# Mutating a minibinder against an IrrE N-terminal-like domain

The binder covers an exposed β-strand of the target, an IrrE N-terminal-like domain-containing protein, together with neighbouring loops and helical residues. This surface mixes hydrophobic patches with many lysines and arginines.

Target sequence: MLSHNDIRIGFKKLGRKKVLGLAYKEENRIEIDSSLKGKDFINVTIHELLHILHPYLLEEEIDNSANVITHFLDKYGVIKTEENSNKIV

Starting minibinder, 89 residues: MTKSEGIQLLLSILERDFTENLGDKFISVTAEYDKREDAFNIYFRFRNKKGNEEIYLYIADAEDLTSPEEVRETAADAFDFIDYVFRNQ

Folding the sequences together gives this model.
Amino acid sequence: MLSHNDIRIGFKKLGRKKVLGLAYKEENRIEIDSSLKGKDFINVTIHELLHILHPYLLEEEIDNSANVITHFLDKYGVIKTEENSNKIV
Amino acid sequence: MTKSEGIQLLLSILERDFTENLGDKFISVTAEYDKREDAFNIYFRFRNKKGNEEIYLYIADAEDLTSPEEVRETAADAFDFIDYVFRNQ
Repeated sequence: MLSHNDIRIGFKKLGRKKVLGLAYKEENRIEIDSSLKGKDFINVTIHELLHILHPYLLEEEIDNSANVITHFLDKYGVIKTEENSNKIV
Repeated sequence: MTKSEGIQLLLSILERDFTENLGDKFISVTAEYDKREDAFNIYFRFRNKKGNEEIYLYIADAEDLTSPEEVRETAADAFDFIDYVFRNQ
């Protein structure tokens, strides 16, 4: 069973690859686009983590799961957004 | 410019910018080369608002460090990422 200590996360400029995140299942590693903020960052990070944690799930199942989880984390105020944080300067 | 020159310039820019903007909260920026990915794993260490040391991994492809302009663009992206992380502590 994987724990948070078994998964590596890196942040990278992914715009040239036209994706917001990547999961490397054999390496227990994810890459997240360095420009993502707030809700989008959380949603994409959960999405890629689900690829690592549940590698046999279908893409649509992972996408739906990430969207549902993100919705409730946002609804109950646990996700900081640009409007909820001080200015980025 | 060579890979070695590119990463040296990138690190010097990042050290200057974070020293100026994070002050005593900035600890270090270091890099290691990943031969398999042809990329630099750049480790940002800073002290968060609670006083604890944090480390974040930013990944820069060597192909993005072949000219001073590309190095500056990479530095700006890396700076924006860490600045966002620091302000959302």

The structures and binding effects described here are all computed, and only experiments could confirm them.

At the start, the binder's third strand pairs with the target's strand, L57 and I59 making backbone hydrogen bonds to target F11. Further along, binder D61 and D64 form salt bridges with target K12 and R16, while the binder's second helix brings D77, F81 and Y84 to the surface. Each mutant is built on the best design so far.

## Y58F/D77A

Y58F/D77A is predicted to diminish binding. F58 keeps the tyrosine's contact with target S34 and adds target F11. A77 still rests against target K13 but cannot make the aspartate's hydrogen bond to S34, a plausible cost. The starting design stays.

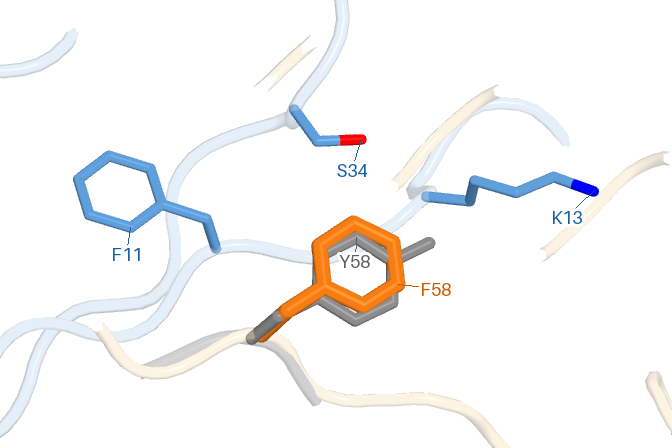
Y58F beside target F11, K13 and S34, with the old side chain gray, the new one orange and target residues blue. Only one of the repeated predictions is pictured each time, with dashes for its possible hydrogen bonds; a bond that most other predictions lack is treated as absent in the text.

## F81L/Y84K

The helix mutant F81L/Y84K is predicted to be damaging. Binder F81 lies against target F11 and S34, while Y84 leans on target K37 and hydrogen-bonds to the G38 backbone. The mutant cannot be placed reliably, so we can only infer that losing the rings, or bringing a lysine near K37, is unfavorable.

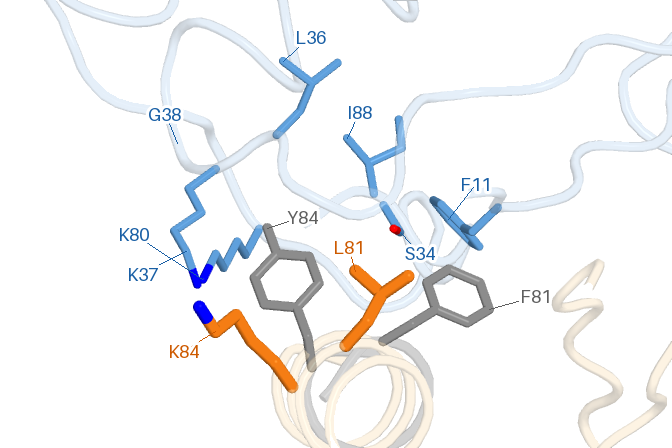
F81L/Y84K with target residues including F11, S34, K37 and G38.

## L57A/D83Y

L57A/D83Y is predicted to diminish binding sharply. The leucine covers target R8 and G10, which alanine is probably too short to do, whereas binder D83 has no consistent partner. The mutant's placement is uncertain, and the two effects cannot be separated.

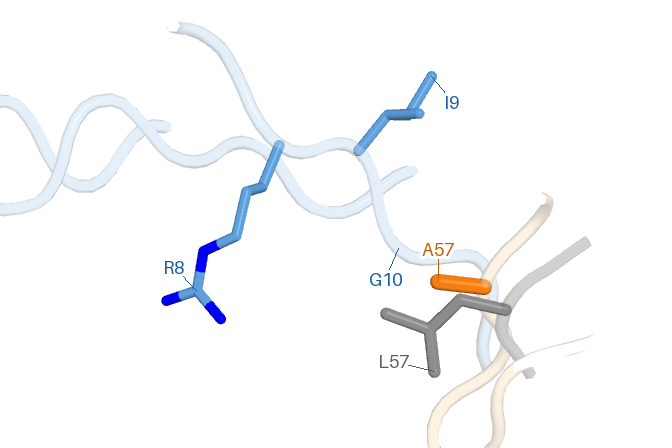
L57A alongside target R8, I9 and G10.

## Y56K/E73D

A damaging effect is predicted for Y56K/E73D. The original residues only graze target F11 and K13, respectively, and their replacements make no lasting contact. Such small contact changes do not really explain the result.

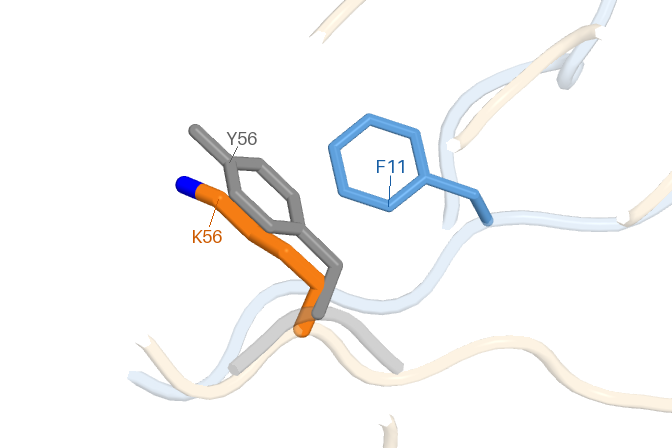
Y56K near target F11.

## I59M/E73D

I59M/E73D is predicted to be severely damaging. I59 sits among target G10, K12 and E31, and the mutant has no well-defined binding mode. A β-branched isoleucine may support the paired strand better than a flexible methionine. The milder loss in the previous mutant, which shares E73D, points toward position 59 without proving it.

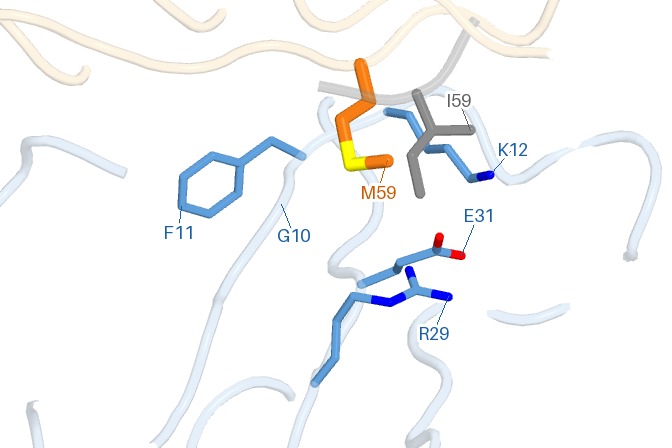
I59M among target G10, F11, K12, R29 and E31.

## D61W/D64E

Predicted binding is greatly diminished by D61W/D64E. Tryptophan cannot replace the salt bridge to target K12, and glutamate, though still acidic, may meet target R16 at a different angle. No dependable structure emerges to test either idea.

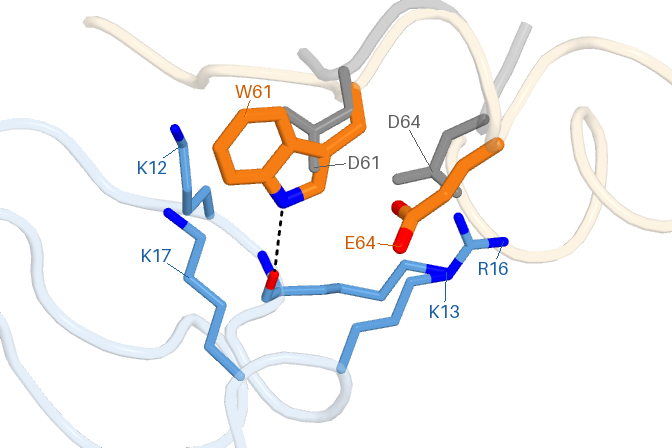
D61W/D64E with target K12, K13, R16 and K17.

## I59F/E73Y

I59F/E73Y is predicted to be highly damaging. Its docking is unresolved, but a phenyl ring may fit poorly where isoleucine meets target G10, K12 and E31. E73Y also removes a negative charge near target K13 and could share the blame.

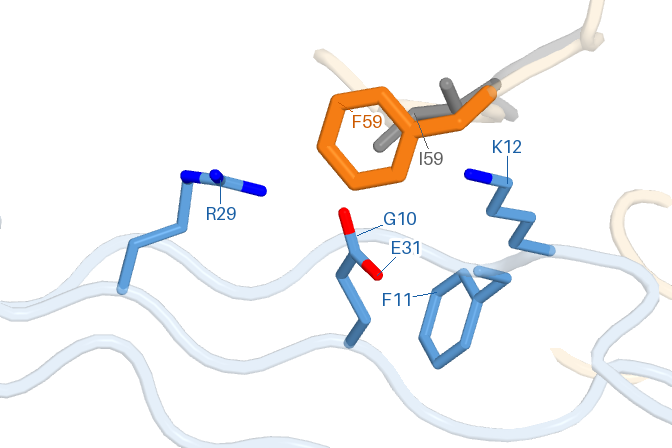
I59F among target G10, F11, K12, R29 and E31.

## E37D/Y58M

Together, E37D/Y58M are predicted to diminish binding steeply. The shorter aspartate may not reach target R29, the glutamate's salt-bridge partner, and methionine lacks the flat ring that lies on target S34. Both are inferences, since the mutant has no trustworthy placement. The starting design is still the best design so far.

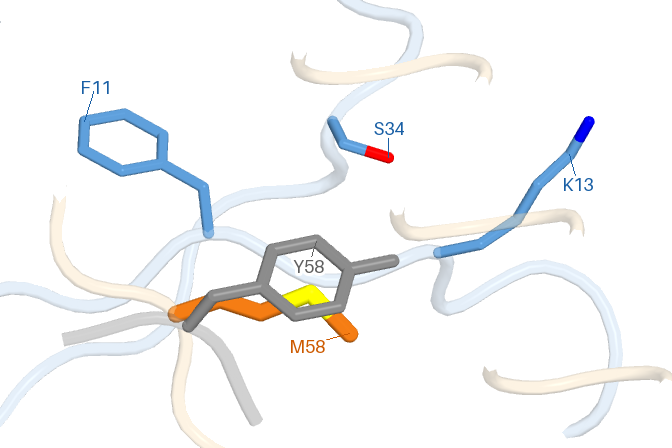
Y58M near target F11, K13 and S34.

## Y58F/F81A

Y58F/F81A is predicted to boost binding. The ring at 58 switches from target S34 to F11, while the small A81 gives up F11 and keeps S34. Binder V85 now reaches F11 too, and new salt bridges join binder D61 to target R16 and binder D80 to target K37. In exchange, binder E37, I59 and D77 loosen their hold on target R29, G10 and K13, respectively.

Since Y58F also appears in a damaging pair, its value may depend on context: removing the bulky F81 could let strand and helix settle differently around F11. Both mutations are carried forward.

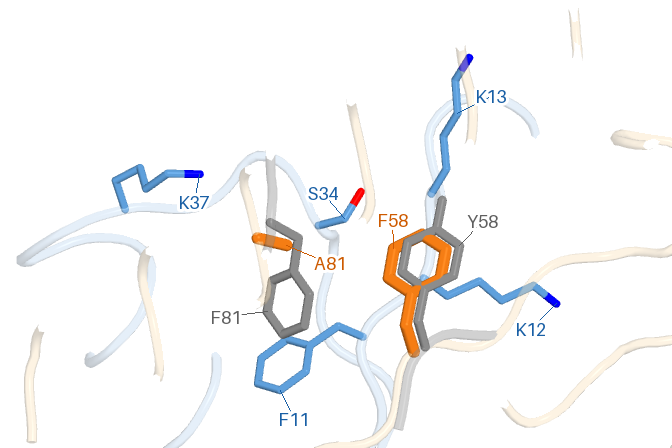
Y58F/F81A with target F11, K12, K13, S34 and K37.

## A81S/Y84D

A81S/Y84D is predicted to be strongly damaging. S81 adds a hydrogen bond to the target's S34 backbone, but D84, though still touching target K37, loses the tyrosine's bond to G38. Binder D80 also loses its bridge to K37, and V85 leaves target F11 as Y56 comes against it. The new contacts apparently cannot make up for a less well-seated helix.

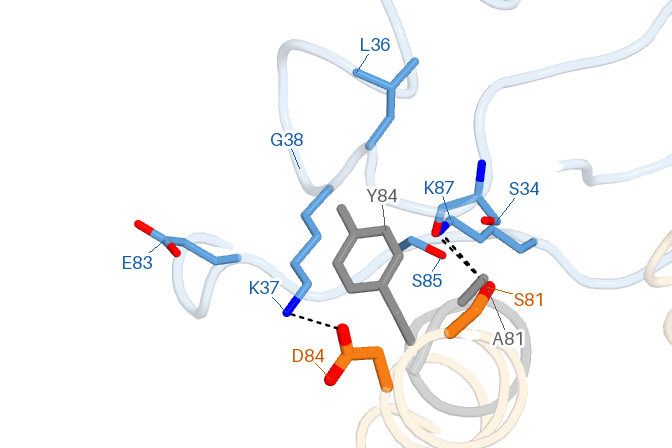
A81S/Y84D with target residues including S34, L36, K37 and G38.

## F58I/D77E

For F58I/D77E, the prediction is greatly diminished binding. Isoleucine removes the aromatic face lying on target F11, and glutamate lengthens a side chain that only brushes target K13. Losing the ring is a reasonable suspect, but the modelled complex is too uncertain to say.

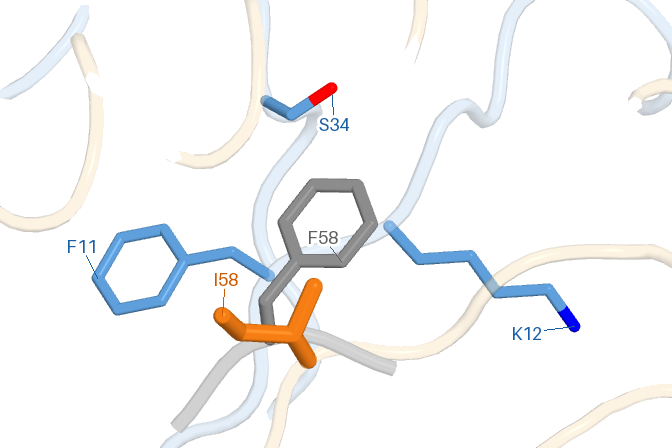
F58I beside target F11, K12 and S34.

## E37K/D80I

E37K/D80I is predicted to be damaging. Binder position 37, by now without a regular partner, puts a positive charge near target R29, and I80 trades a salt bridge with target K37 for a glancing touch. Bridges from binder R36 to target E27 and binder D61 to target R16 also disappear, although R36 moves clear of target R29. Removing acids probably suits this basic surface poorly here.

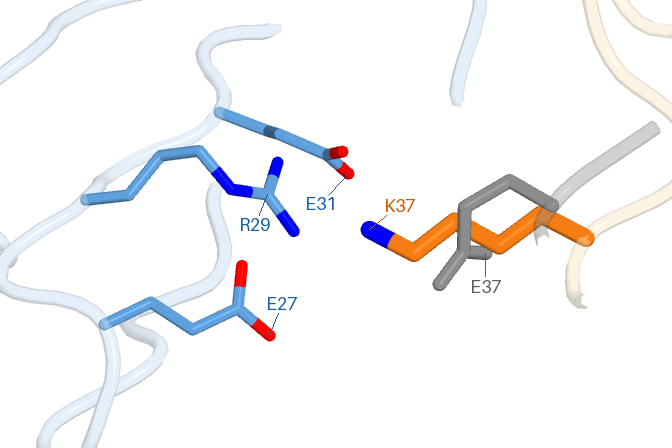
E37K facing target E27, R29 and E31.

## T74S/D77A

T74S/D77A is predicted to be advantageous. A77 sits against target K13, which the aspartate only skimmed, and S74 makes a light contact there that threonine did not. Binder F58 gains target K12, and A81 and I82 both close in on target F11.

Why does D77A fare differently than in the first mutant? The aspartate's hydrogen bond to target S34 is already gone in this background, so there may be less to lose, though T74S could also contribute. This becomes the best design so far.

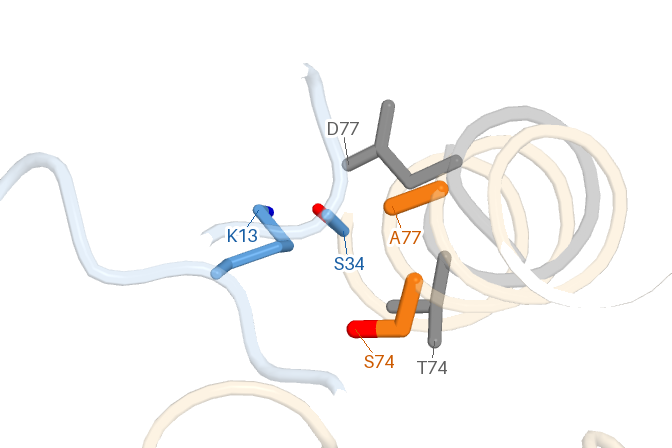
T74S/D77A near target K13 and S34.

## Q8N/I55E

Q8N/I55E is predicted to be tolerated, with essentially no change. Position 8 in the binder's first helix and position 55 in its third strand have no persistent target contact before or after. The pair is not kept.

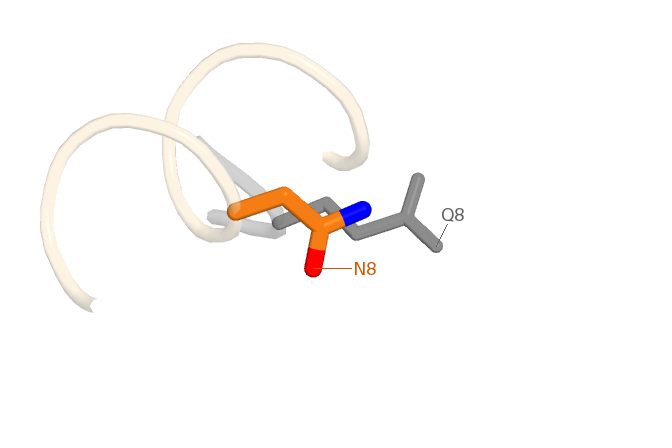
Q8N, with no target residue close enough to draw.

## N52K/I55E

Predicted binding stays about level with N52K/I55E. Neither third-strand position engages the target in either form, which likely explains why the new charges are tolerated. The best design so far is unchanged.

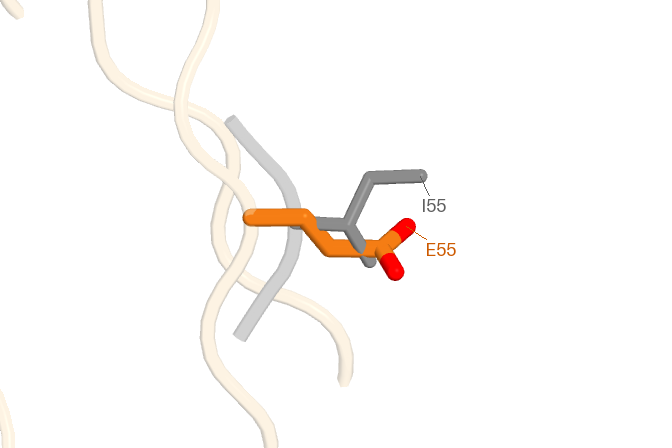
I55E, with no target residue near enough to show.

## E73Y/Y84V

E73Y/Y84V is predicted to diminish binding drastically. Binder E73 is only marginally in touch with target K13, but Y84 now lies against target K37 and F41 while bonding to the G38 backbone. Valine has neither that reach nor a hydroxyl, which may be why no convincing complex emerges. E73Y, also present in an earlier damaging pair, cannot be cleared.

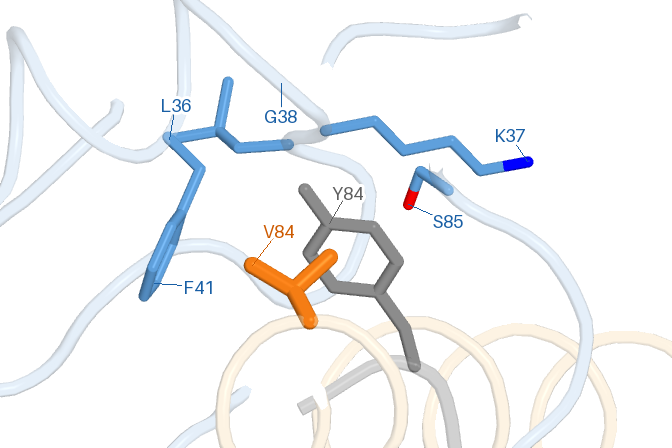
Y84V with target L36, K37, G38, F41 and S85.

## E63L/N88D

A boost in binding is predicted for E63L/N88D, both in binder loops. L63 gives up the glutamate's salt bridge to target R16 but stays against that side chain, and D88 drops the asparagine's faint contacts with target K80 and E83. These local changes hardly explain a gain. The benefit may come through binder Y84, which now touches target K80 and forms hydrogen bonds with it. Both mutations are kept.

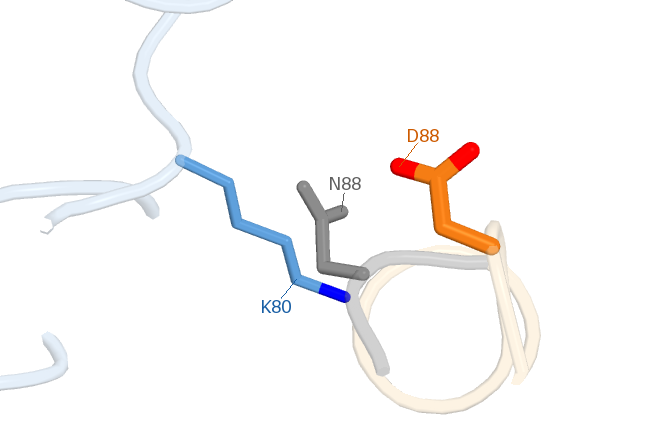
N88D near target K80, with the preceding binder superposed on the mutant's pose.

## D64Q/Y84E

D64Q/Y84E is predicted to be very damaging. Glutamine lacks the charge for a salt bridge to target R16, and glutamate is unlikely to match the tyrosine's fit among target K37, G38, F41 and K80, despite the nearby lysines. The mutant's own contacts are uncertain because its position is poorly defined.

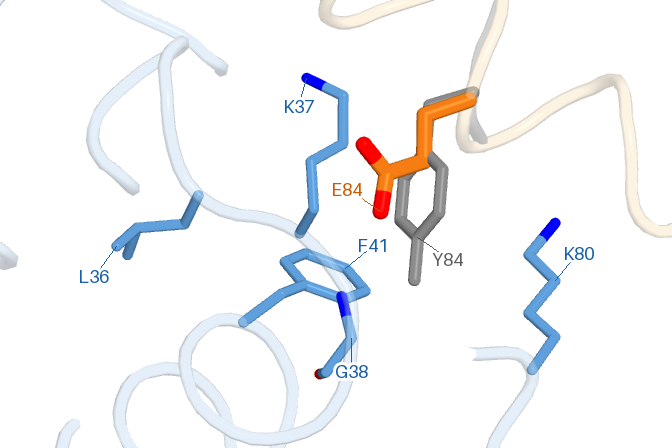
Y84E with target L36, K37, G38, F41 and K80, the mutant superposed on the earlier design's pose.

## I59Y/Y84S

I59Y/Y84S is predicted to diminish binding severely. Y59 keeps the backbone bond to target F11 and the contacts with K12 and E31, but S84 retains only a slight touch on target K37. The binder shifts, separating its F58 from target K12 and breaking the backbone bond from its V85 to target K80. The lost contacts suggest position 84, although the larger residue at 59 may help drive the shift.

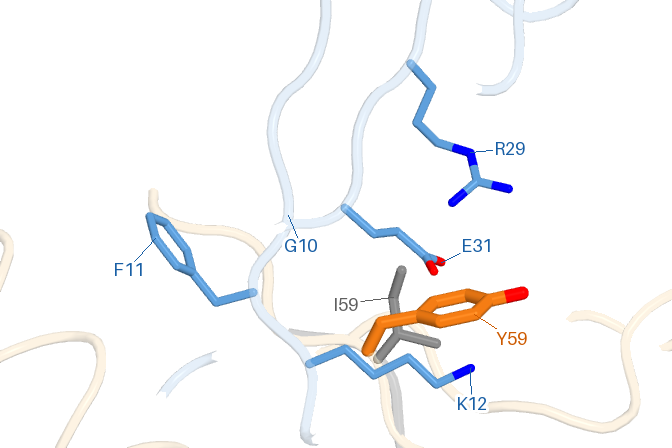
I59Y among target G10, F11, K12, R29 and E31.

## What this target wants from a binder

The best design overall carries Y58F/E63L/T74S/D77A/F81A/N88D. It is predicted to bind far better than the start, and its interface is modelled with confidence.

Final sequence: MTKSEGIQLLLSILERDFTENLGDKFISVTAEYDKREDAFNIYFRFRNKKGNEEIYLFIADALDLTSPEEVRESAAAAFDAIDYVFRDQ

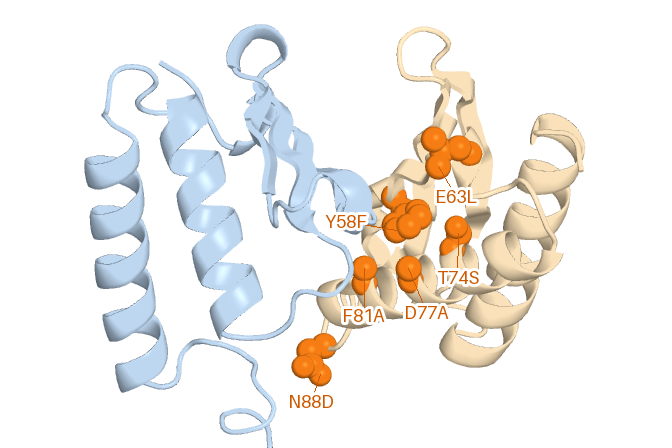
The whole final complex, with the target pale blue, the binder pale orange and side chains that differ from the start as orange spheres.

The predictions favor a hydrophobic binder strand paired with the target's backbone at F11, with leucine at 57, an aromatic ring at 58 and isoleucine at 59. Binder F58, A81, I82 and V85 gather around the F11 side chain. Small residues at 77 and 81 seem to let the helix sit closely, though alanine at 77 is favored only alongside S74 and A81.

Toward the helix end, they favor tyrosine at 84, whose ring and hydroxyl suit the site formed by target K37, G38, F41 and K80. Every mutant replacing it is predicted to be damaging. Aspartates at binder 61 and 64 complement target K12 and R16, while 63 can meet R16 with a leucine. Binder positions 8, 52 and 55 accept the changes tried.

The predictions argue against shortening binder L57, replacing I59, losing the rings at 58 or 84, removing the acids that form salt bridges from 61, 64 or 80, and placing a lysine near target R29. Because every mutation comes in a pair, these preferences for individual positions remain inferences.